The target is an anti-anti-sigma factor from Saccharopolyspora, or possibly one domain of it, and the binder is a 69-residue helical minibinder.

Target sequence: MSATSTTFGLVPPQASPSGVQQAPDIPAPARGDRPQRRADHHGGALELRLDRPSSDTIVLAVHGEVDTSTVRRLRELLWHRLASCTGTVVLDLSAMTFVNTSGLHLLDQCQRRAEEHDISFRVVRDDQGLLLRLLDLADAHVRFLVHADLRSALSPR

Starting binder: MTLKELIDIRYDRLISKLKGEPKEIKKEAINLAFYIFGQANKDALERNPEAYELFLERKRMAKEWGKNN

Predicted complex (target, then binder):
Amino acid sequence: MSATSTTFGLVPPQASPSGVQQAPDIPAPARGDRPQRRADHHGGALELRLDRPSSDTIVLAVHGEVDTSTVRRLRELLWHRLASCTGTVVLDLSAMTFVNTSGLHLLDQCQRRAEEHDISFRVVRDDQGLLLRLLDLADAHVRFLVHADLRSALSPR
Amino acid sequence: MTLKELIDIRYDRLISKLKGEPKEIKKEAINLAFYIFGQANKDALERNPEAYELFLERKRMAKEWGKNN
């Protein structure tokens, strides 16, 4: 990856066919009353599972937290596949329990790379609704397809 | 609409939407909003130094607001 300043288009979404489960249903509020964890959880509890459900599709499932300490490992698994796969890469965040700005930046970078190589990059939202809540609060218009569940993300349509 | 006007409209909308959110959510949403806008308007900001300075000023203001509210 070049370190030079690169022009890349995170443009407003066009009339995207990703209207699958982009329903205006507001995710149930995550109860923030769980005590803020200090260092006891150690942030390193990230499990990644790579599956190949078909010859042109790869699924990377994420369990746990995506933050500054874990995002590099996630990027390393995705980056080469977003340039060498000729089909679909699904990032399944359904079991993700936390994401910070580093993780969100990675999603944007993955979409840009997928576009450069004609790869379909699809994201399954987390069950807690944090991804869509942050995108909505930030008025962020993303171009990658966000699905409610893995089955939808694996559908040809 | 001018790029400077768009920056201010987006700033006002962001602050209004974040009113009452927990501080951690405000922090992440602010960081995301300015990142996304900066990327989406990179070429236009490069061609308009006054708008770029305003963009940076509003980013600082939002972060300060999020810390104090």
């Amino acid at each position: 990856m070049s370190a030079t300043s690169t022009t890349f288009g995170l443009v407003p979404p066009q009339a995207s066919p990703s209207g699958v489960q982009q329903a205006p249903d507001i995710p149930a509020p995550a109860r923030g009353d769980r005590p803020q964890r200090r260092a006891d959880h150690h942030g390193g509890a990230l499990e990644l599972r790579l599956d190949r459900p078909s010859s042109d599709t790869i699924v990377l499932a994420v369990h746990g937290e995506v933050d500054t300490s874990t995002v590099r490992r996630l990027r390393e698994l995705l980056w080469h596949r977003l340039a060498s796969c000729t089909g679909t890469v699904v990032l399944d965040l359904s079991a993700m329990t936390f994401v910070n700005t580093s993780g969100l930046h990675l999603l944007d970078q993955c979409q840009r790379r997928a576009e450069e190589h004609d790869i379909s990059f699809r994201v399954v939202r987390d069950d807690q609704g944090l991804l869509l809540r942050l995108l909505d609060l930030a008025d962020a218009h993303v171009r990658f397809l966000v699905h409610a569940d893995l089955r939808s993300a694996l559908s040809p349509r | 609409m001018t790029l400077k006007e768009l920056i201010d409209i987006r700033y006002d909308r962001l602050i209004s939407k974040l009113k009452g959110e927990p501080k951690e959510i405000k922090k992440e949403a602010i960081n995301l909003a300015f990142y996304i806008f900066g990327q989406a308007n990179k070429d236009a900001l490069e061609r308009n130094p006054e708008a770029y300075e305003l963009f940076l000023e509003r980013k600082r203001m939002a972060k300060e607001w999020g810390k104090n509210n």

The site on the target is largely helical. It combines nonpolar residues (Leu104, Leu130, Leu134, Leu137, Ala138) with polar and charged ones (Thr101, His105, Asp108, Arg112, Arg133, Asp136), while loops supply Phe98, Asn100 and Asp139 through Val142.

All structures and binding outcomes here are computed predictions, with no experiment behind them. Each trial edits the baseline, the best binder so far.

## Trial 1: p.Asp43Gln

Binder Asp43, in helix 2, has no stable contact with the target. With p.Asp43Gln, predicted affinity seems about the same as the baseline's. The pose moves, but glutamine finds no partner either, so the lost charge probably matters little. The baseline stays.

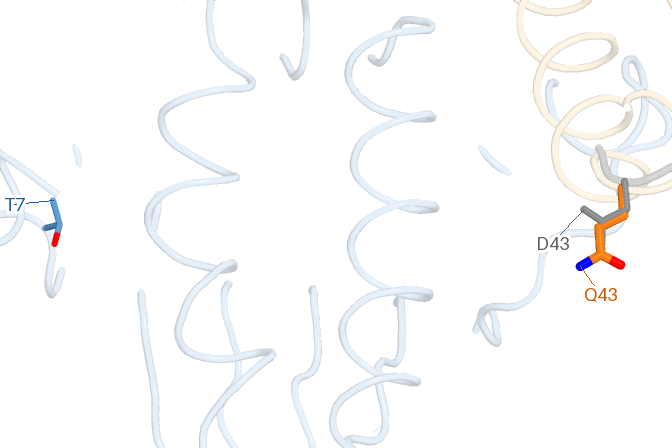
The p.Asp43Gln edit near target Thr7, with the old side chain gray, the new one orange and target residues blue. In every panel, a dashed line is a polar contact in that particular model; some don't hold up in repeat predictions, and the text doesn't count them.

## Trial 2: p.Ile25Ser

Binder Ile25, in helix 2, rests against target Leu134. Consider p.Ile25Ser, which is predicted to worsen binding. Serine loses Leu134 and only grazes target Leu137 in a shifted pose. A small polar side chain is likely a poor cover for these greasy leucines. Ile25 stays.

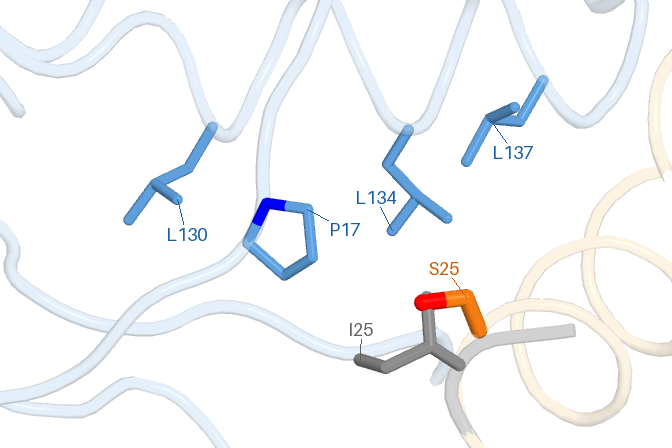
The p.Ile25Ser edit with target Pro17, Leu130, Leu134 and Leu137.

## Trial 3: p.Lys17Glu

Binder Lys17, in helix 1, hydrogen-bonds to the backbone of target Asp136 and lies against target Leu137. Introduced into this binder, p.Lys17Glu is a large setback for predicted binding. The variant has no reliable pose, so its contacts are unknown. Glutamate cannot donate that hydrogen bond, and target Asp136 and Asp139 plausibly repel it. Lys17 stays.

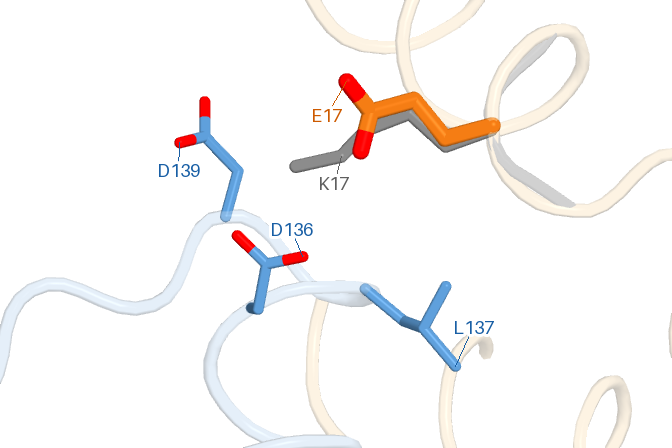
The p.Lys17Glu variant laid onto the earlier design's pose, with target Asp136, Leu137 and Asp139.

## Trial 4: p.Ile36Phe

Binder Ile36, in helix 2, just brushes target Ala140. Applied here, p.Ile36Phe yields a binder predicted to be tighter. Phenylalanine settles against target Asp108, Ala140 and Val142, suggesting that the ring fills space isoleucine leaves open. As the pose adjusts, binder Arg10 gains a hydrogen bond to the backbone of target Asp139, and binder Leu32 trades target Leu135 and Ala138 for Thr101. The edit is carried forward.

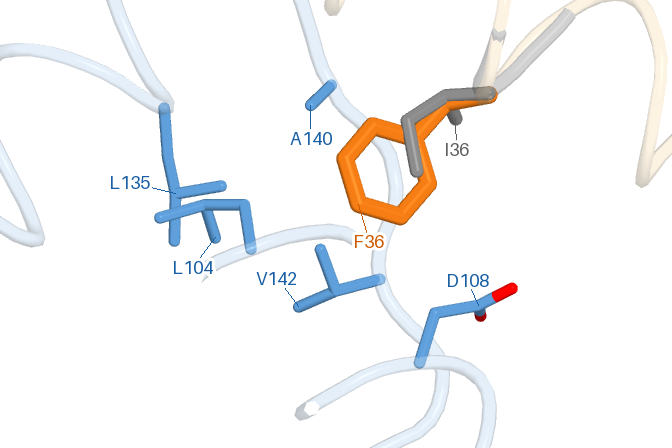
The p.Ile36Phe edit with target Leu104, Asp108, Leu135, Ala140 and Val142, the old binder laid onto the new pose.

## Trial 5: p.Arg13Asp

Binder Arg13, in helix 1, forms a salt bridge with target Asp139. The p.Arg13Asp variant's predicted affinity appears lower than the baseline's. Aspartate holds no lasting contact, and binder Lys17 loses a salt bridge to target Asp136. Binder Phe36 also swaps target Val142 for Phe144 as the pose moves. The likely cause is a negative charge facing an acidic stretch of the target. Arg13 stays.

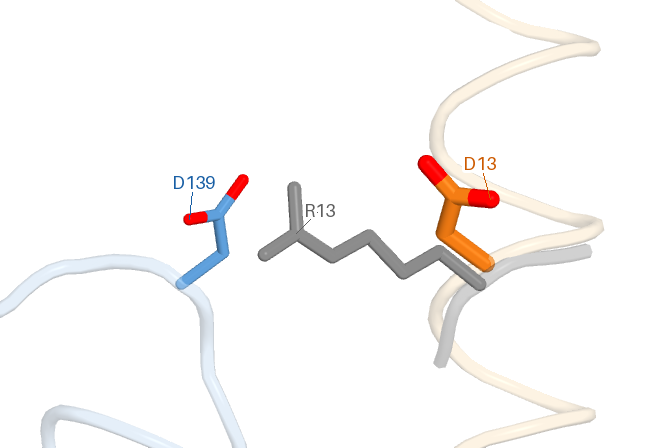
The p.Arg13Asp edit with target Asp139.

## Trial 6: p.Leu32Ile

Binder Leu32, in helix 2, sits against target Thr101, Leu104 and Leu134. Take p.Leu32Ile, which tends to improve binding in the predictions. Isoleucine keeps those partners and adds target Ala138 in an adjusted pose. The two side chains are equal in size and similarly nonpolar, so branching closer to the backbone probably fits this surface better. The edit joins p.Ile36Phe in the baseline.

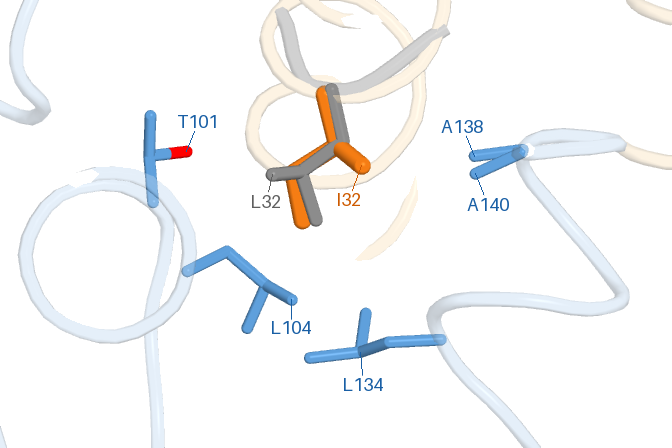
The p.Leu32Ile edit with target Thr101, Leu104, Leu134, Ala138 and Ala140, the old binder laid onto the new pose.

## Trial 7: p.Leu45Ile

Binder Leu45, in helix 2, makes no consistent target contact. In this binder, p.Leu45Ile is a roughly neutral change for predicted binding. Isoleucine skims target Leu10 and Pro13, outside the main site, apparently too lightly to matter. The baseline is unchanged.

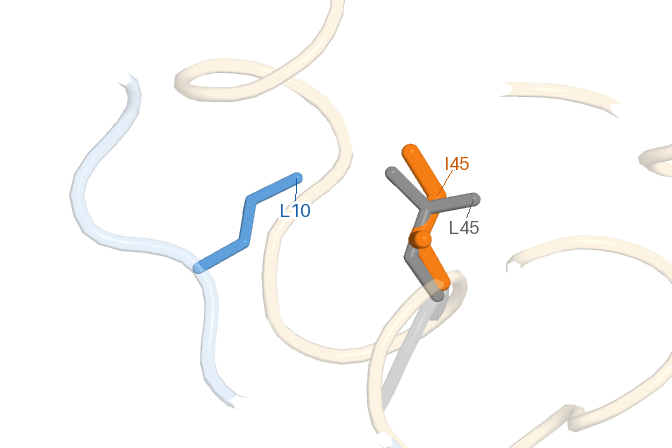
The p.Leu45Ile edit with target Leu10, the old binder laid onto the new pose.

## Trial 8: p.Tyr52Phe

Binder Tyr52, in helix 3, has no regular partner on the target. Applying p.Tyr52Phe gives a binder predicted to be about equivalent to the baseline. Phenylalanine has no partner either, so the hydroxyl seems dispensable for binding. The edit is not kept.

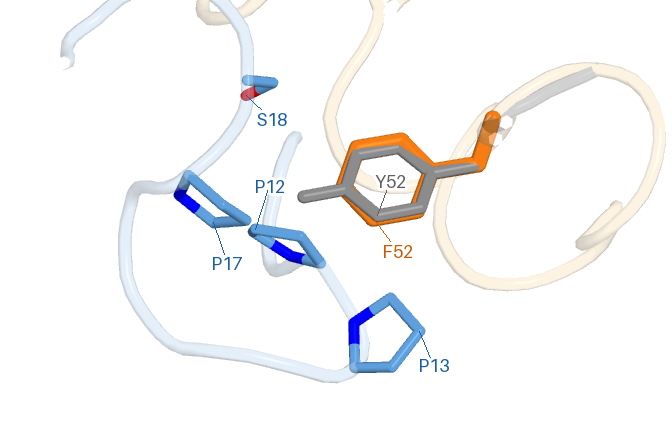
The p.Tyr52Phe edit with target Pro12, Pro13, Pro17 and Ser18, the old binder laid onto the new pose.

## Trial 9: p.Phe34Tyr

Binder Phe34 lies in helix 2 without a persistent target contact. Computed affinity for the p.Phe34Tyr variant looks much like the baseline's. Tyrosine also stays clear of the target, presumably leaving its hydroxyl nothing there to bond with. Phe34 stays.

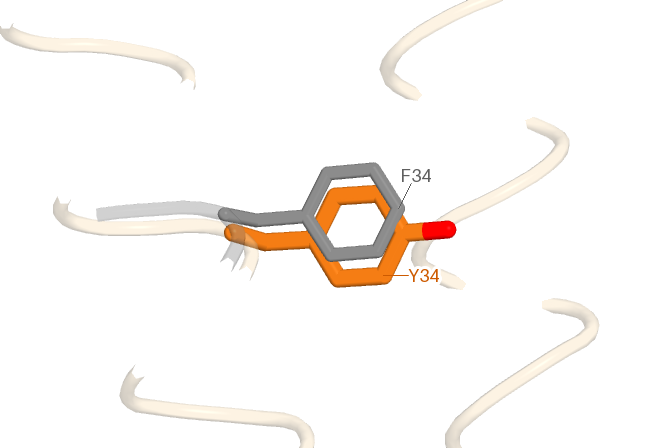
The p.Phe34Tyr edit, with no target residue close enough to draw.

## Trial 10: p.Glu46Asp

Binder Glu46, in helix 2, does not stably engage the target. Consider p.Glu46Asp, which is expected to leave binding much as it is. Aspartate keeps the charge on a shorter side chain and is likewise unengaged, which probably explains the indifference. The baseline stands.

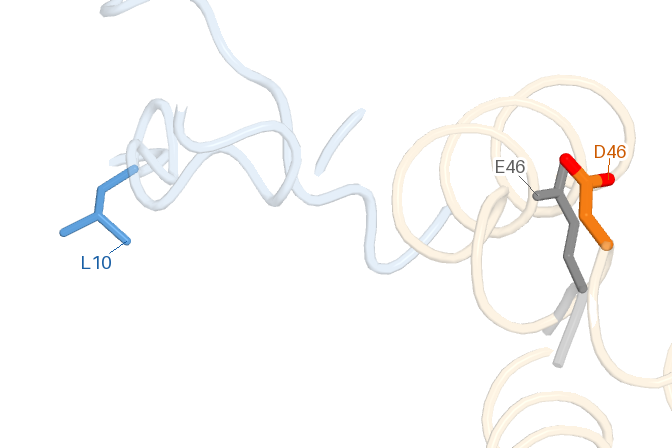
The p.Glu46Asp edit with target Leu10.

## Trial 11: p.Tyr52Trp

Binder Tyr52, in helix 3, still lacks a stable target contact. Introduced here, p.Tyr52Trp is about neutral for predicted binding. The larger ring reaches target Leu10, while binder Tyr35 picks up target Phe8 and binder Lys17 loses its packing against target Asp136. These changes may cancel, or contacts near the target's N-terminus may be worth little. Tyr52 stays.

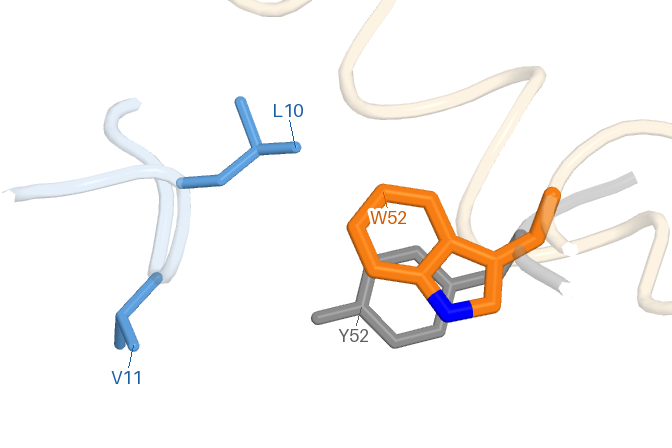
The p.Tyr52Trp edit with target Leu10 and Val11.

## Trial 12: p.Ala40Gln

Binder Ala40, in helix 2, hydrogen-bonds through its backbone to target Thr7. The edit p.Ala40Gln yields a binder modelled as roughly equal to the baseline. Glutamine bonds to target His141 instead, and exchanging one polar contact for another plausibly brings no net gain. Ala40 stays.

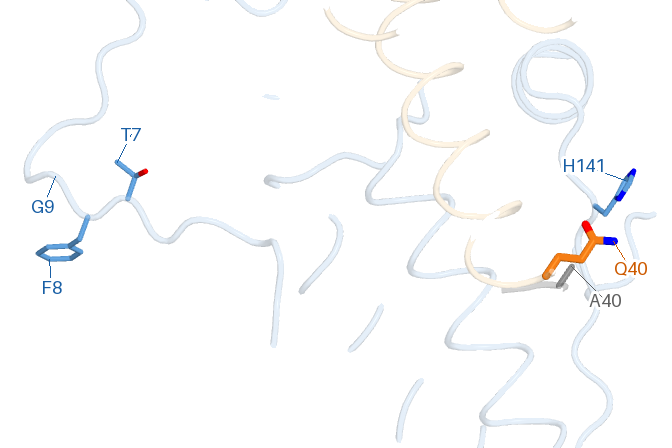
The p.Ala40Gln edit with target Thr7, Phe8, Gly9 and His141.

## Trial 13: p.Leu18Val

Binder Leu18, in helix 1, leans on target Leu137. The p.Leu18Val variant's predicted affinity appears higher than the baseline's. Valine only grazes Leu137, against which binder Lys17 now settles, while binder Leu14 and Ala29 lose contact with target Ala138. The smaller side chain may let the helices seat differently, but the contacts do not clearly explain the gain. The edit is carried forward with p.Leu32Ile and p.Ile36Phe.

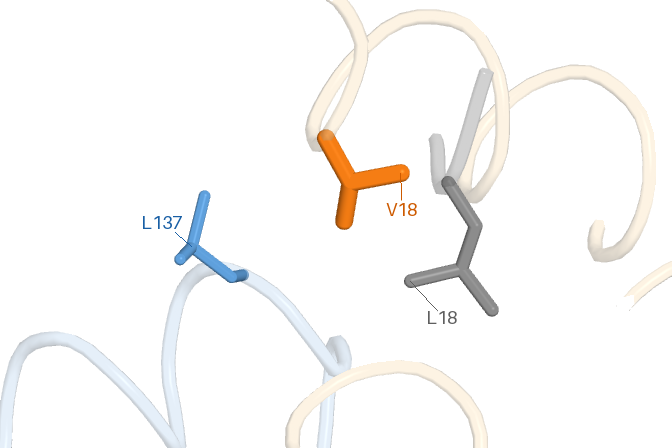
The p.Leu18Val edit with target Leu137.

## Trial 14: p.Phe55Tyr

Binder Phe55, in helix 3, makes no lasting target contact. Take p.Phe55Tyr, which tends to leave predicted binding alone. Tyrosine makes none either, so the added hydroxyl probably lies outside the working interface. The baseline stays.

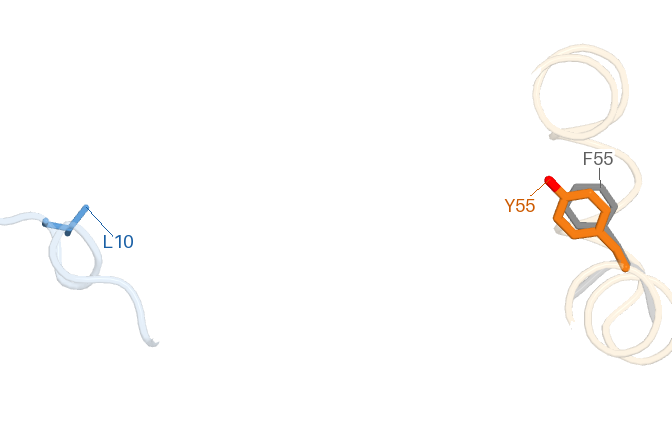
The p.Phe55Tyr edit with target Leu10.

## Trial 15: p.Asp43Glu

Binder Asp43, in helix 2, remains without a target partner. In this binder, p.Asp43Glu is an essentially neutral change for computed binding. The longer acid finds no partner either. Together with the glutamine variant, this suggests that neither reach nor negative charge matters much here. Asp43 stays.

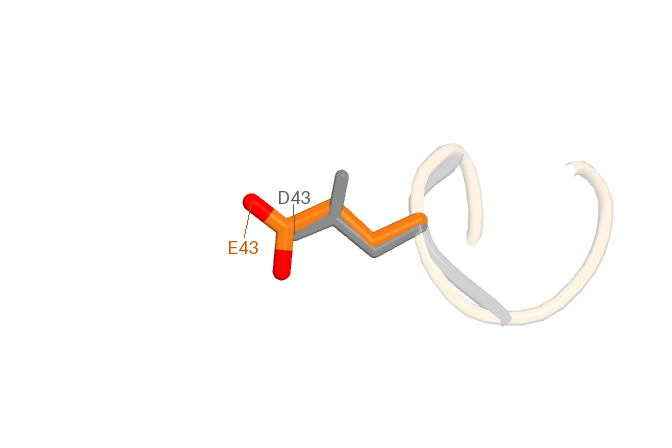
The p.Asp43Glu edit, the old binder laid onto the new pose, with no target residue close enough to draw.

## Trial 16: p.Lys27Thr

Binder Lys27, in helix 2, has no steady hold on the target. Applied here, p.Lys27Thr gives a binder predicted to roughly match the baseline. Threonine is also unengaged, so this positive charge seems to contribute little to the interface. The edit is set aside.

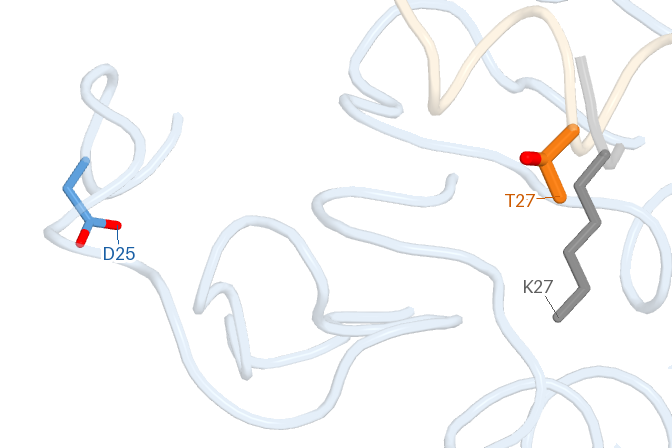
The p.Lys27Thr edit with target Asp25.

## Trial 17: p.Ala40Gly

In the current baseline, binder Ala40 in helix 2 has no stable target contact. With p.Ala40Gly, predicted affinity seems about level with the baseline's. Glycine makes no contact either. It often destabilizes helices, but any such cost does not show in this outcome. Ala40 stays.

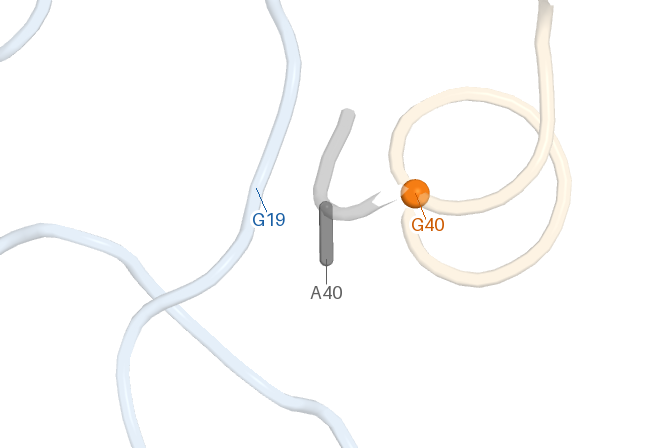
The p.Ala40Gly edit with target Gly19.

## Trial 18: p.Phe36Leu

Binder Phe36, in helix 2, nestles against target Leu104, Asp108, Ala140 and Val142. Consider p.Phe36Leu, which is predicted to worsen binding greatly. Leucine retains only Asp108, and a new hydrogen bond from binder Tyr35 to target His105 in the shifted pose does not compensate. Like the original isoleucine, leucine probably lacks the reach and broad face to cover this patch. Phe36 stays.

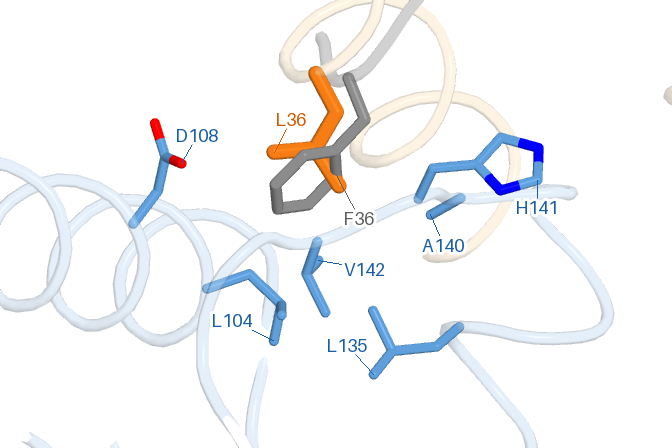
The p.Phe36Leu edit with target Leu104, Asp108, Leu135, Ala140, His141 and Val142.

## The resulting design

The best design, from trial 13, carries p.Leu18Val, p.Leu32Ile and p.Ile36Phe. It is predicted to bind far better than the starting binder, with a confidently modelled interface.

Final binder: MTLKELIDIRYDRLISKVKGEPKEIKKEAINIAFYFFGQANKDALERNPEAYELFLERKRMAKEWGKNN

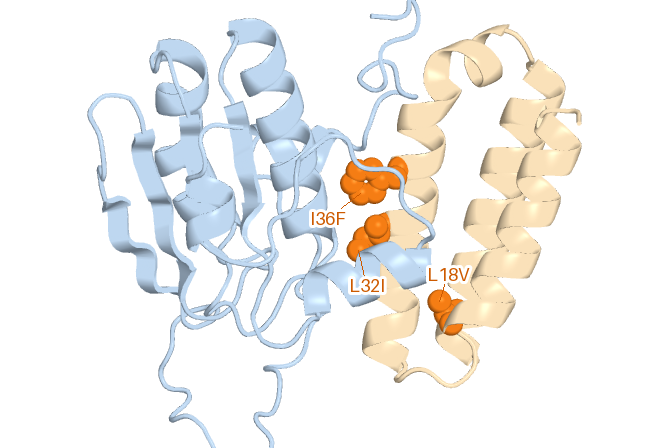
The whole final complex, with the target pale blue, the binder pale orange and side chains that differ from the start as orange spheres.

## What the target wants

The predictions favor well-fitted nonpolar side chains on binder helix 2. Position 36 does best with phenylalanine, whose ring spans target Leu104, Asp108, Ala140 and Val142. Position 32 prefers isoleucine to leucine against target Thr101, Leu104, Leu134 and Ala138, and position 25 prefers isoleucine to serine against target Leu134.

On helix 1, they favor positive charge, with binder Arg13 and Lys17 pairing with target Asp139 and Asp136, respectively. Valine is preferred to leucine at binder position 18, for reasons that remain unclear.

Other modelled contacts are untested by edits. Binder Arg10 and Glu21 form salt bridges to target Asp139 and Arg133, and binder Glu28 and Tyr35 hydrogen-bond to target Thr101 and Asp108, respectively. Binder Ala29, Asn31 and Ala33 add packing. The edits tried at binder positions 27, 34, 40, 43, 45, 46, 52 and 55 shift the pose but make little predicted difference.

The predictions argue against acids at binder positions 13 and 17, a small polar residue at 25, and a smaller aliphatic side chain in place of the ring at 36.